Mutating a minibinder against a Flavobacterium response regulator

The target is a response regulator from Flavobacterium.

Target sequence: MNELRPIVLIDDDVDDIDMLIEAYKALPYKNELLTFHDSSEAYHYLTKNTVVPCLIISDMLMPKLTGLELYEKLRAFPGFKEYYIPFVFFSGAPVPPPTMGDNDLIMHYYFEKQCDFGELKKLLDTIIRQHSTVLEQ

Starting binder sequence: SDEEELKKLLKEIEKLIDDVGEEVKKSGNKKLAKNFDRLVAFYRFHSRKMKKKGISDKSQIVVYELIKNLLEAFFAEVKKYNAAQ

Predicted structure:
Amino acid sequence: MNELRPIVLIDDDVDDIDMLIEAYKALPYKNELLTFHDSSEAYHYLTKNTVVPCLIISDMLMPKLTGLELYEKLRAFPGFKEYYIPFVFFSGAPVPPPTMGDNDLIMHYYFEKQCDFGELKKLLDTIIRQHSTVLEQ
Amino acid sequence: SDEEELKKLLKEIEKLIDDVGEEVKKSGNKKLAKNFDRLVAFYRFHSRKMKKKGISDKSQIVVYELIKNLLEAFFAEVKKYNAAQ
């Protein structure tokens, strides 16, 4: 059952998505990989289809909907929030510092993109292990 | 307008960065200084990236509101630290 739930990648940069696809292929996971270059198309797909992802990885900044806006819209969508799907951000910026308050939730779900393929593969593996219902088989 | 709101928000953030920086300097605390630098780097990276990607003013406001909230929470923590010294 868990092997039928796809992992979703959302990033308007084709080169970044291609690199992530190659990194994912080098990992032992069997989940289908669904990719979107358009955040509005991703939103439409996720709210209109019966497929429930096990993990969503989104770029932080995209032209139509930012990653944060996409996250907030999906969280508010009734059918979507029932599944508690993990949502993480992937960006070229340094991770912001943790604060002592309740307002630092984004820092737990934010990961800095790596330019090196080996480092990207390791990071993607870490994200899947920590933030997905998919278990390593 | 969204443009006017964005300009106002950016001025508020820049002033807030200055005020937080002064409070961090008063603290003499190296960990607070490192955390402040990371938060400013986060702000500046996303500011540059949003301009390059042509992110709408409305969408930029959402991101900058997050950044402002992070700065305000950090500012409160630095002030609390300084008051306890």

Every structure and every effect on binding described here comes from computation, not from experiment.

1. Problem: The starting binder is the first baseline. Its K49, in helix 2, rests on target L61, while its E77, in helix 3, contacts target T99 and M100 and hydrogen-bonds to the M100 backbone. Are the mutations K49->Y and E77->Y together expected to enhance or reduce affinity? Solution: They are expected to reduce it, and are dropped. The variant cannot be placed reliably on the target, so no contacts explain the loss.

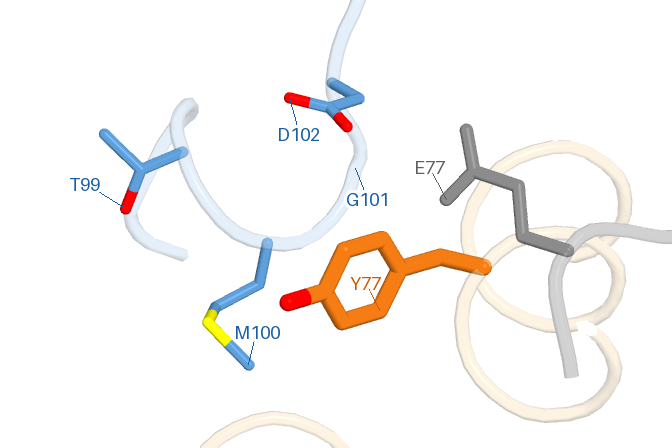
E77->Y near target T99 and M100, with the old side chain gray, the new one orange and target residues blue. Each close-up shows one of several predicted models, with close polar atoms joined by dashes; the text follows the consensus of the predictions, so the two can differ.

2. Problem: Binder H46, in helix 2, lies against target M60 and L61, and binder E77 meets target T99 and M100. If the binder carried H46->N and E77->A, would binding get stronger? Solution: No, predicted binding stays about the same, and the baseline stands. N46 keeps both partners, A77 has no lasting contact, and binder V62 leaves target E69. The contacts of E77 appear dispensable.

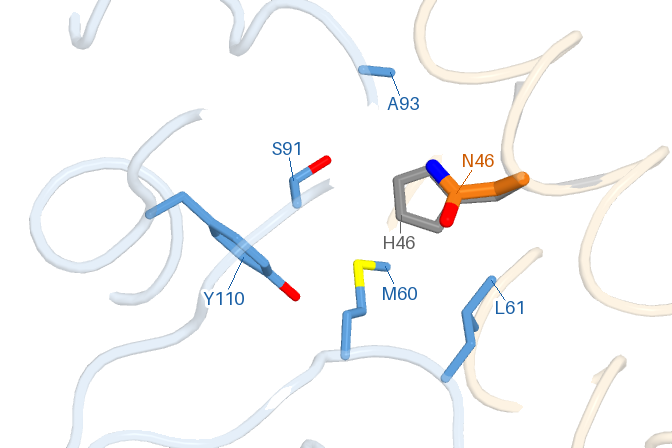
H46->N beside target M60, L61 and S91.

3. Problem: Binder L70, in helix 3, has no lasting contact with the target. Determine whether binding rises after L70->I. Solution: No, predicted binding stays flat, so L70 remains. I70 reaches target M107 and binder H46 gains a hydrogen bond to target S91, while binder E77 loses its own to target M100. These small changes may cancel.

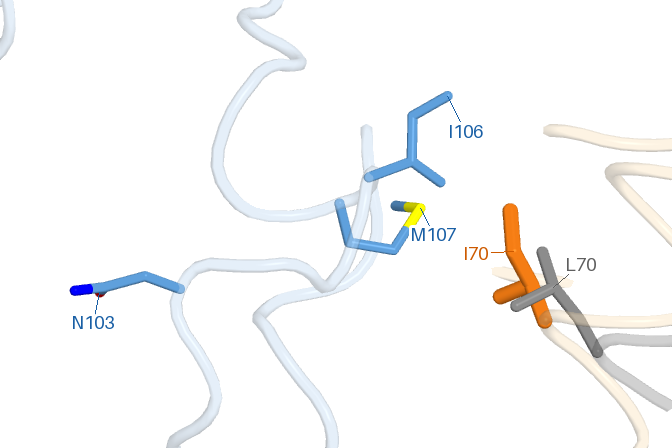
L70->I beside target N103, I106 and M107.

4. Problem: Binder K53, in helix 2, forms salt bridges with target D12 and D59, touches target L61 and hydrogen-bonds to its backbone. Binder E77 meets target T99 and M100. Do K53->H and E77->K disrupt association? Solution: Yes, modelled association is disrupted, and neither is kept. No dependable structure emerges. A shorter, mostly uncharged histidine probably serves the aspartates poorly, though the charge reversal at 77 may contribute.

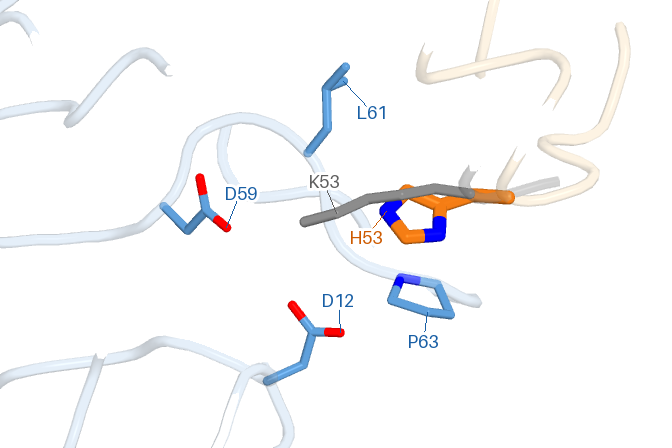
K53->H beside target D12, D59 and L61.

5. Problem: Binder L66, in helix 3, touches target L68. How does the L66->W variant stack up against the baseline on binding? Solution: It is predicted to be ahead, and becomes the baseline. W66 lies against target M60, L68, I106, M107 and Y110 and hydrogen-bonds to target D104. Binder F42 also gains target A93, while binder E77 loses its hydrogen bond. The broad indole ring likely fills a hydrophobic hollow that leucine leaves partly empty.

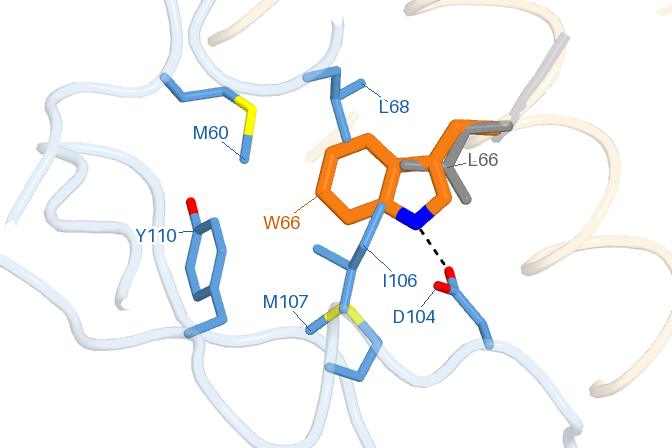
L66->W among target M60, L68, D104, I106, M107 and Y110.

6. Problem: Binder F74, in helix 3, only grazes target T99. Is F74->L expected to be affinity-enhancing or affinity-reducing? Solution: It is expected to be reducing, so F74 stays. The variant's placement is uncertain, and so faint a contact hardly explains the loss. The ring may instead support the binder's own fold.

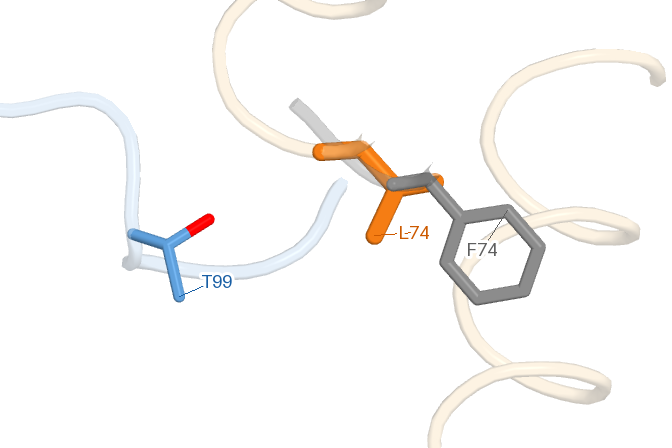
F74->L near target T99.

7. Problem: Binder F45, in helix 2, covers target G92 and A93, and binder V63, in helix 3, touches target T66. If the binder carried F45->I and V63->A, would binding get stronger? Solution: No, it is predicted to weaken greatly, and both are dropped. There is no reliable model of the complex. Branched isoleucine may fit the exposed backbone at glycine less well than a flat ring, and alanine may fall short of T66, but the effects cannot be separated.

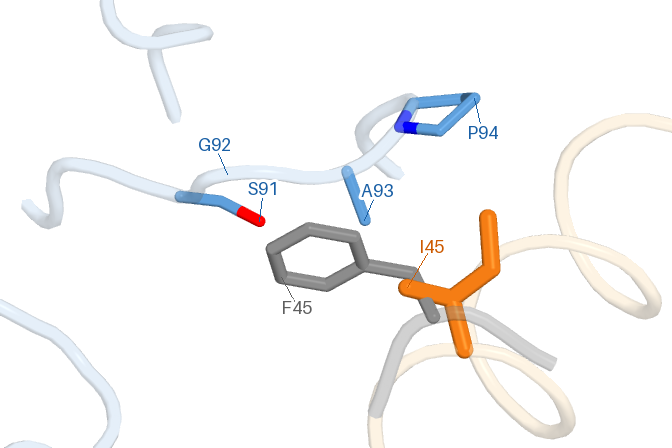
F45->I beside target G92 and A93.

8. Problem: Binder L39, in helix 2, rests on target P97, and binder V62, in helix 3, brushes target L68 and E69. Determine whether binding rises after L39->I and V62->I. Solution: No, computed binding falls, leaving the baseline unchanged. I62 sits more firmly on L68 and E69 and binder H46 gains target M60, but I39 merely skims target P96 and binder I55 loses target M62. The lost packing at P97 and M62 may outweigh the gains.

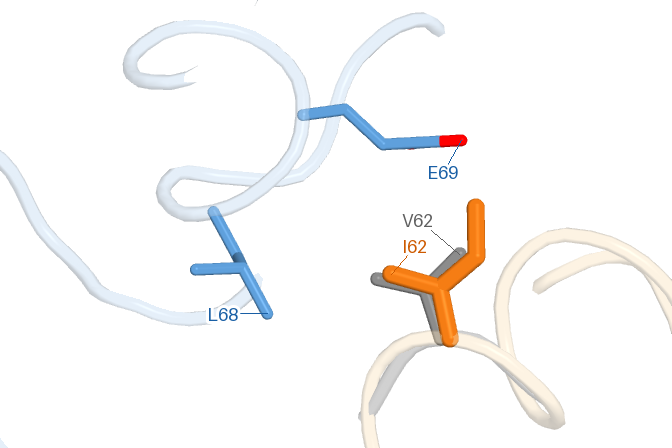
V62->I beside target L68 and E69.

9. Problem: Binder G21, in helix 1, makes no persistent target contact. Does G21->E disrupt association? Solution: No, predicted association is essentially unaffected, and G21 is retained. Glutamate finds no partner either, presumably because this position lies away from the interface.

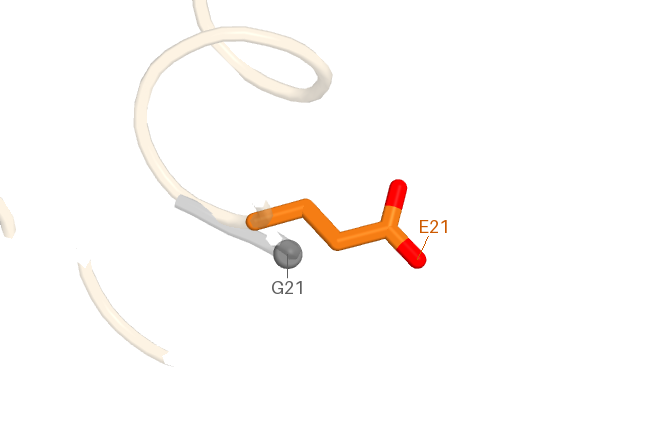
G21->E, with no target residue near enough to draw.

10. Problem: Binder F45 covers target G92 and A93, while binder K53 engages target D12, D59 and L61. How does the variant with F45->H and K53->E compare with the baseline on binding? Solution: It is predicted to be far behind, and is discarded. No trustworthy arrangement is found. Glutamate would likely repel the aspartates that lysine attracts, and the smaller, more polar ring at 45 may add to the cost.

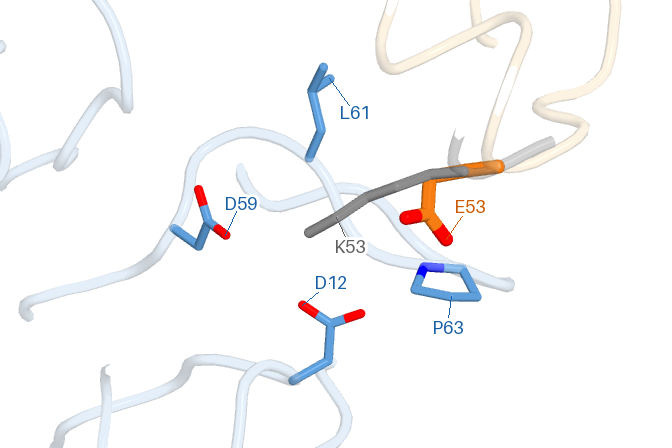
K53->E beside target D12, D59 and L61.

11. Problem: In the present baseline, binder L70 touches target M107 and binder F74 grazes target T99. Are L70->D and F74->Y together expected to enhance or reduce affinity? Solution: They are expected to reduce it, and neither is kept. The new contacts cannot be assigned with confidence. Burying a charge beside methionine is plausibly costly, although the added hydroxyl at 74 could also matter.

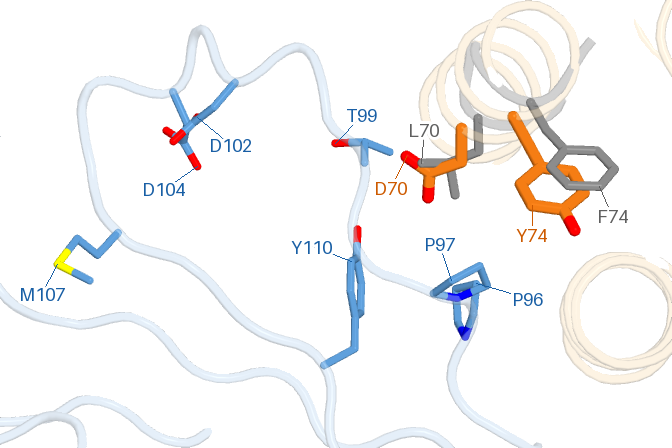
L70->D and F74->Y near target T99, D102, D104 and M107.

12. Problem: In helix 2, binder F42 contacts target A93, P96 and Y110, and binder F45 covers target G92 and A93. If the binder carried F42->I and F45->Y, would binding get stronger? Solution: Yes, it is predicted to strengthen, and both enter the baseline. I42 rests on target P94 and P96, while Y45 keeps G92 and A93. Binder R38 gains target P94, and binder W66 and L70 gain target P96, though binder I55 loses target M62. A smaller residue at 42 may let this proline-rich loop settle closer, but neither mutation can be credited alone.

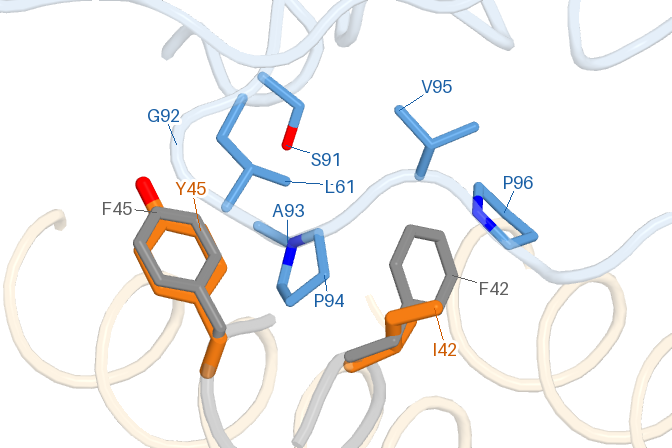
F42->I and F45->Y along target G92, A93, P94 and P96.

13. Problem: Binder L39 rests on target P97, and binder I42 on target P94 and P96. Determine whether binding rises after L39->A and I42->F. Solution: No, predicted binding falls sharply, and the baseline holds. A39 scarcely reaches P97, and F42 returns to target A93, P96 and Y110. Binder L70 regains target M107, but binder W66 loses target P96. Too little bulk at 39 and too much at 42 may both loosen the fit around the loop.

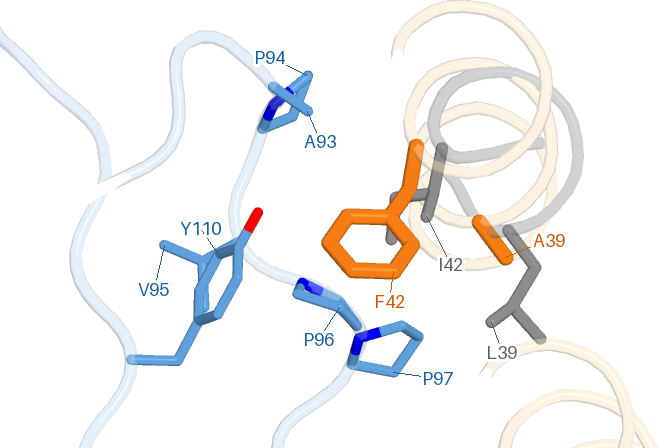
I42->F and L39->A beside target P94, P96, P97 and Y110.

14. Problem: Binder L16, in helix 1, has no stable target contact, and binder H46 now touches only target L61. Do L16->V and H46->M disrupt association? Solution: No, modelled association is promoted, and both join the baseline. M46 contacts target M60 and L61, while V16 stays out of contact. Binder R38 gains target P97, and binder I55 gains target L61 and M62. Flexible, nonpolar methionine plausibly suits this greasy patch better than histidine or asparagine, though an indirect effect of V16 cannot be excluded.

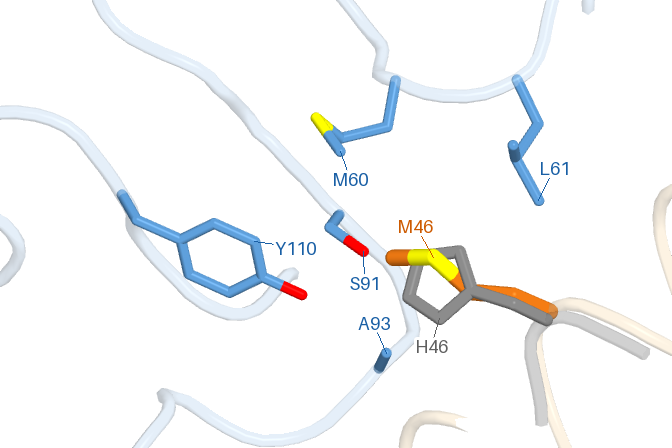
H46->M beside target M60, L61 and Y110.

15. Problem: Binder I42 now nestles against target A93, P94 and P96. How does the I42->Y variant stack up against the baseline on binding? Solution: It is predicted to be far behind, so I42 stays. The complex cannot be modelled with confidence, but here a single mutation is responsible. Tyrosine may crowd the loop or bury its hydroxyl without a partner.

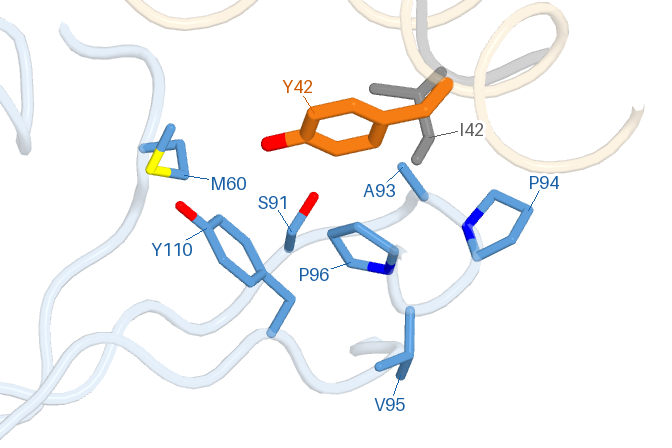
I42->Y among target A93, P94, P96 and Y110.

16. Problem: Binder L32, in helix 2, has no regular target partner, and binder L70 now contacts target P96 and N103. Are L32->D and L70->F together expected to enhance or reduce affinity? Solution: They are expected to do neither, and are not adopted. D32 remains out of contact, and F70 touches target P96 and I106. Binder E77 regains packing and a backbone hydrogen bond with target M100, but binder W66 loses target I106 and binder R38 loses target P97. Contacts seem to be traded with little net gain.

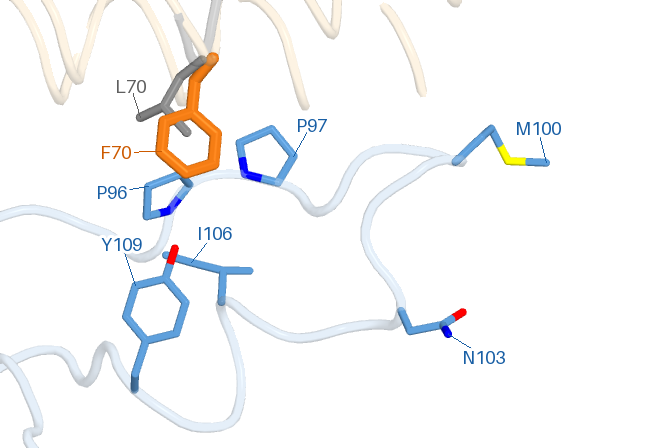
L70->F beside target P96, N103 and I106.

17. Problem: Binder E4, in helix 1, and E72, in helix 3, both lack lasting target contacts. If the binder carried E4->A and E72->D, would binding get stronger? Solution: No, predicted binding stays about the same, and the baseline is kept. Binder E77 gains target M100 and binder W66 loses target I106, but neither new residue engages the target, which probably explains the level result.

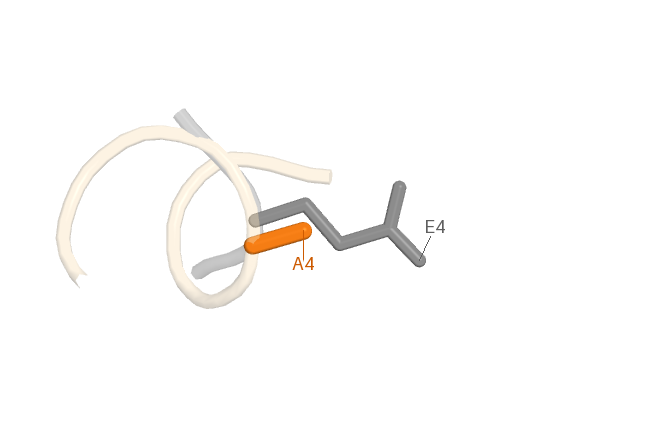
E4->A, with no target residue near enough to draw.

The best design carries L16->V, F42->I, F45->Y, H46->M and L66->W. It is predicted to bind far better than the start, and its interface is modelled with confidence.

Final binder sequence: SDEEELKKLLKEIEKVIDDVGEEVKKSGNKKLAKNFDRLVAIYRYMSRKMKKKGISDKSQIVVYEWIKNLLEAFFAEVKKYNAAQ

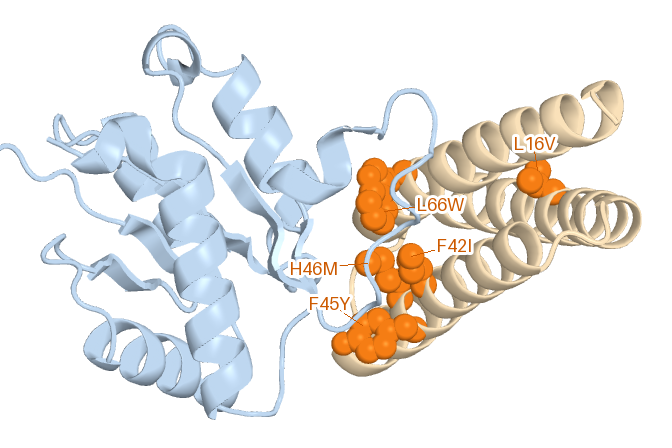
The final complex, with the target pale blue, the binder pale orange and side chains that differ from the start as orange spheres.

The predictions favor a largely hydrophobic face on binder helices 2 and 3. The clearest preference is for tryptophan at 66, spanning target M60, L68, P96, I106 and Y110. Along the target loop from G92 to P97, they favor leucine at 39, compact isoleucine at 42 and a flat ring such as tyrosine at 45, with methionine at 46 against target M60 and L61. These choices rest mostly on paired mutations.

Among polar contacts, the predictions favor keeping positively charged binder K53 beside target D12 and D59. Binder R38 and S59 hydrogen-bond to the target's V95 backbone and E69, respectively, though neither is varied. Binder position 70 appears to accept several nonpolar side chains, and 74 does better with phenylalanine than leucine.

The predictions argue most directly against tyrosine at 42. With less certainty about individual blame, they also disfavor removing or reversing the charge at 53, alanine or isoleucine at 39, isoleucine or histidine at 45, and aspartate at 70.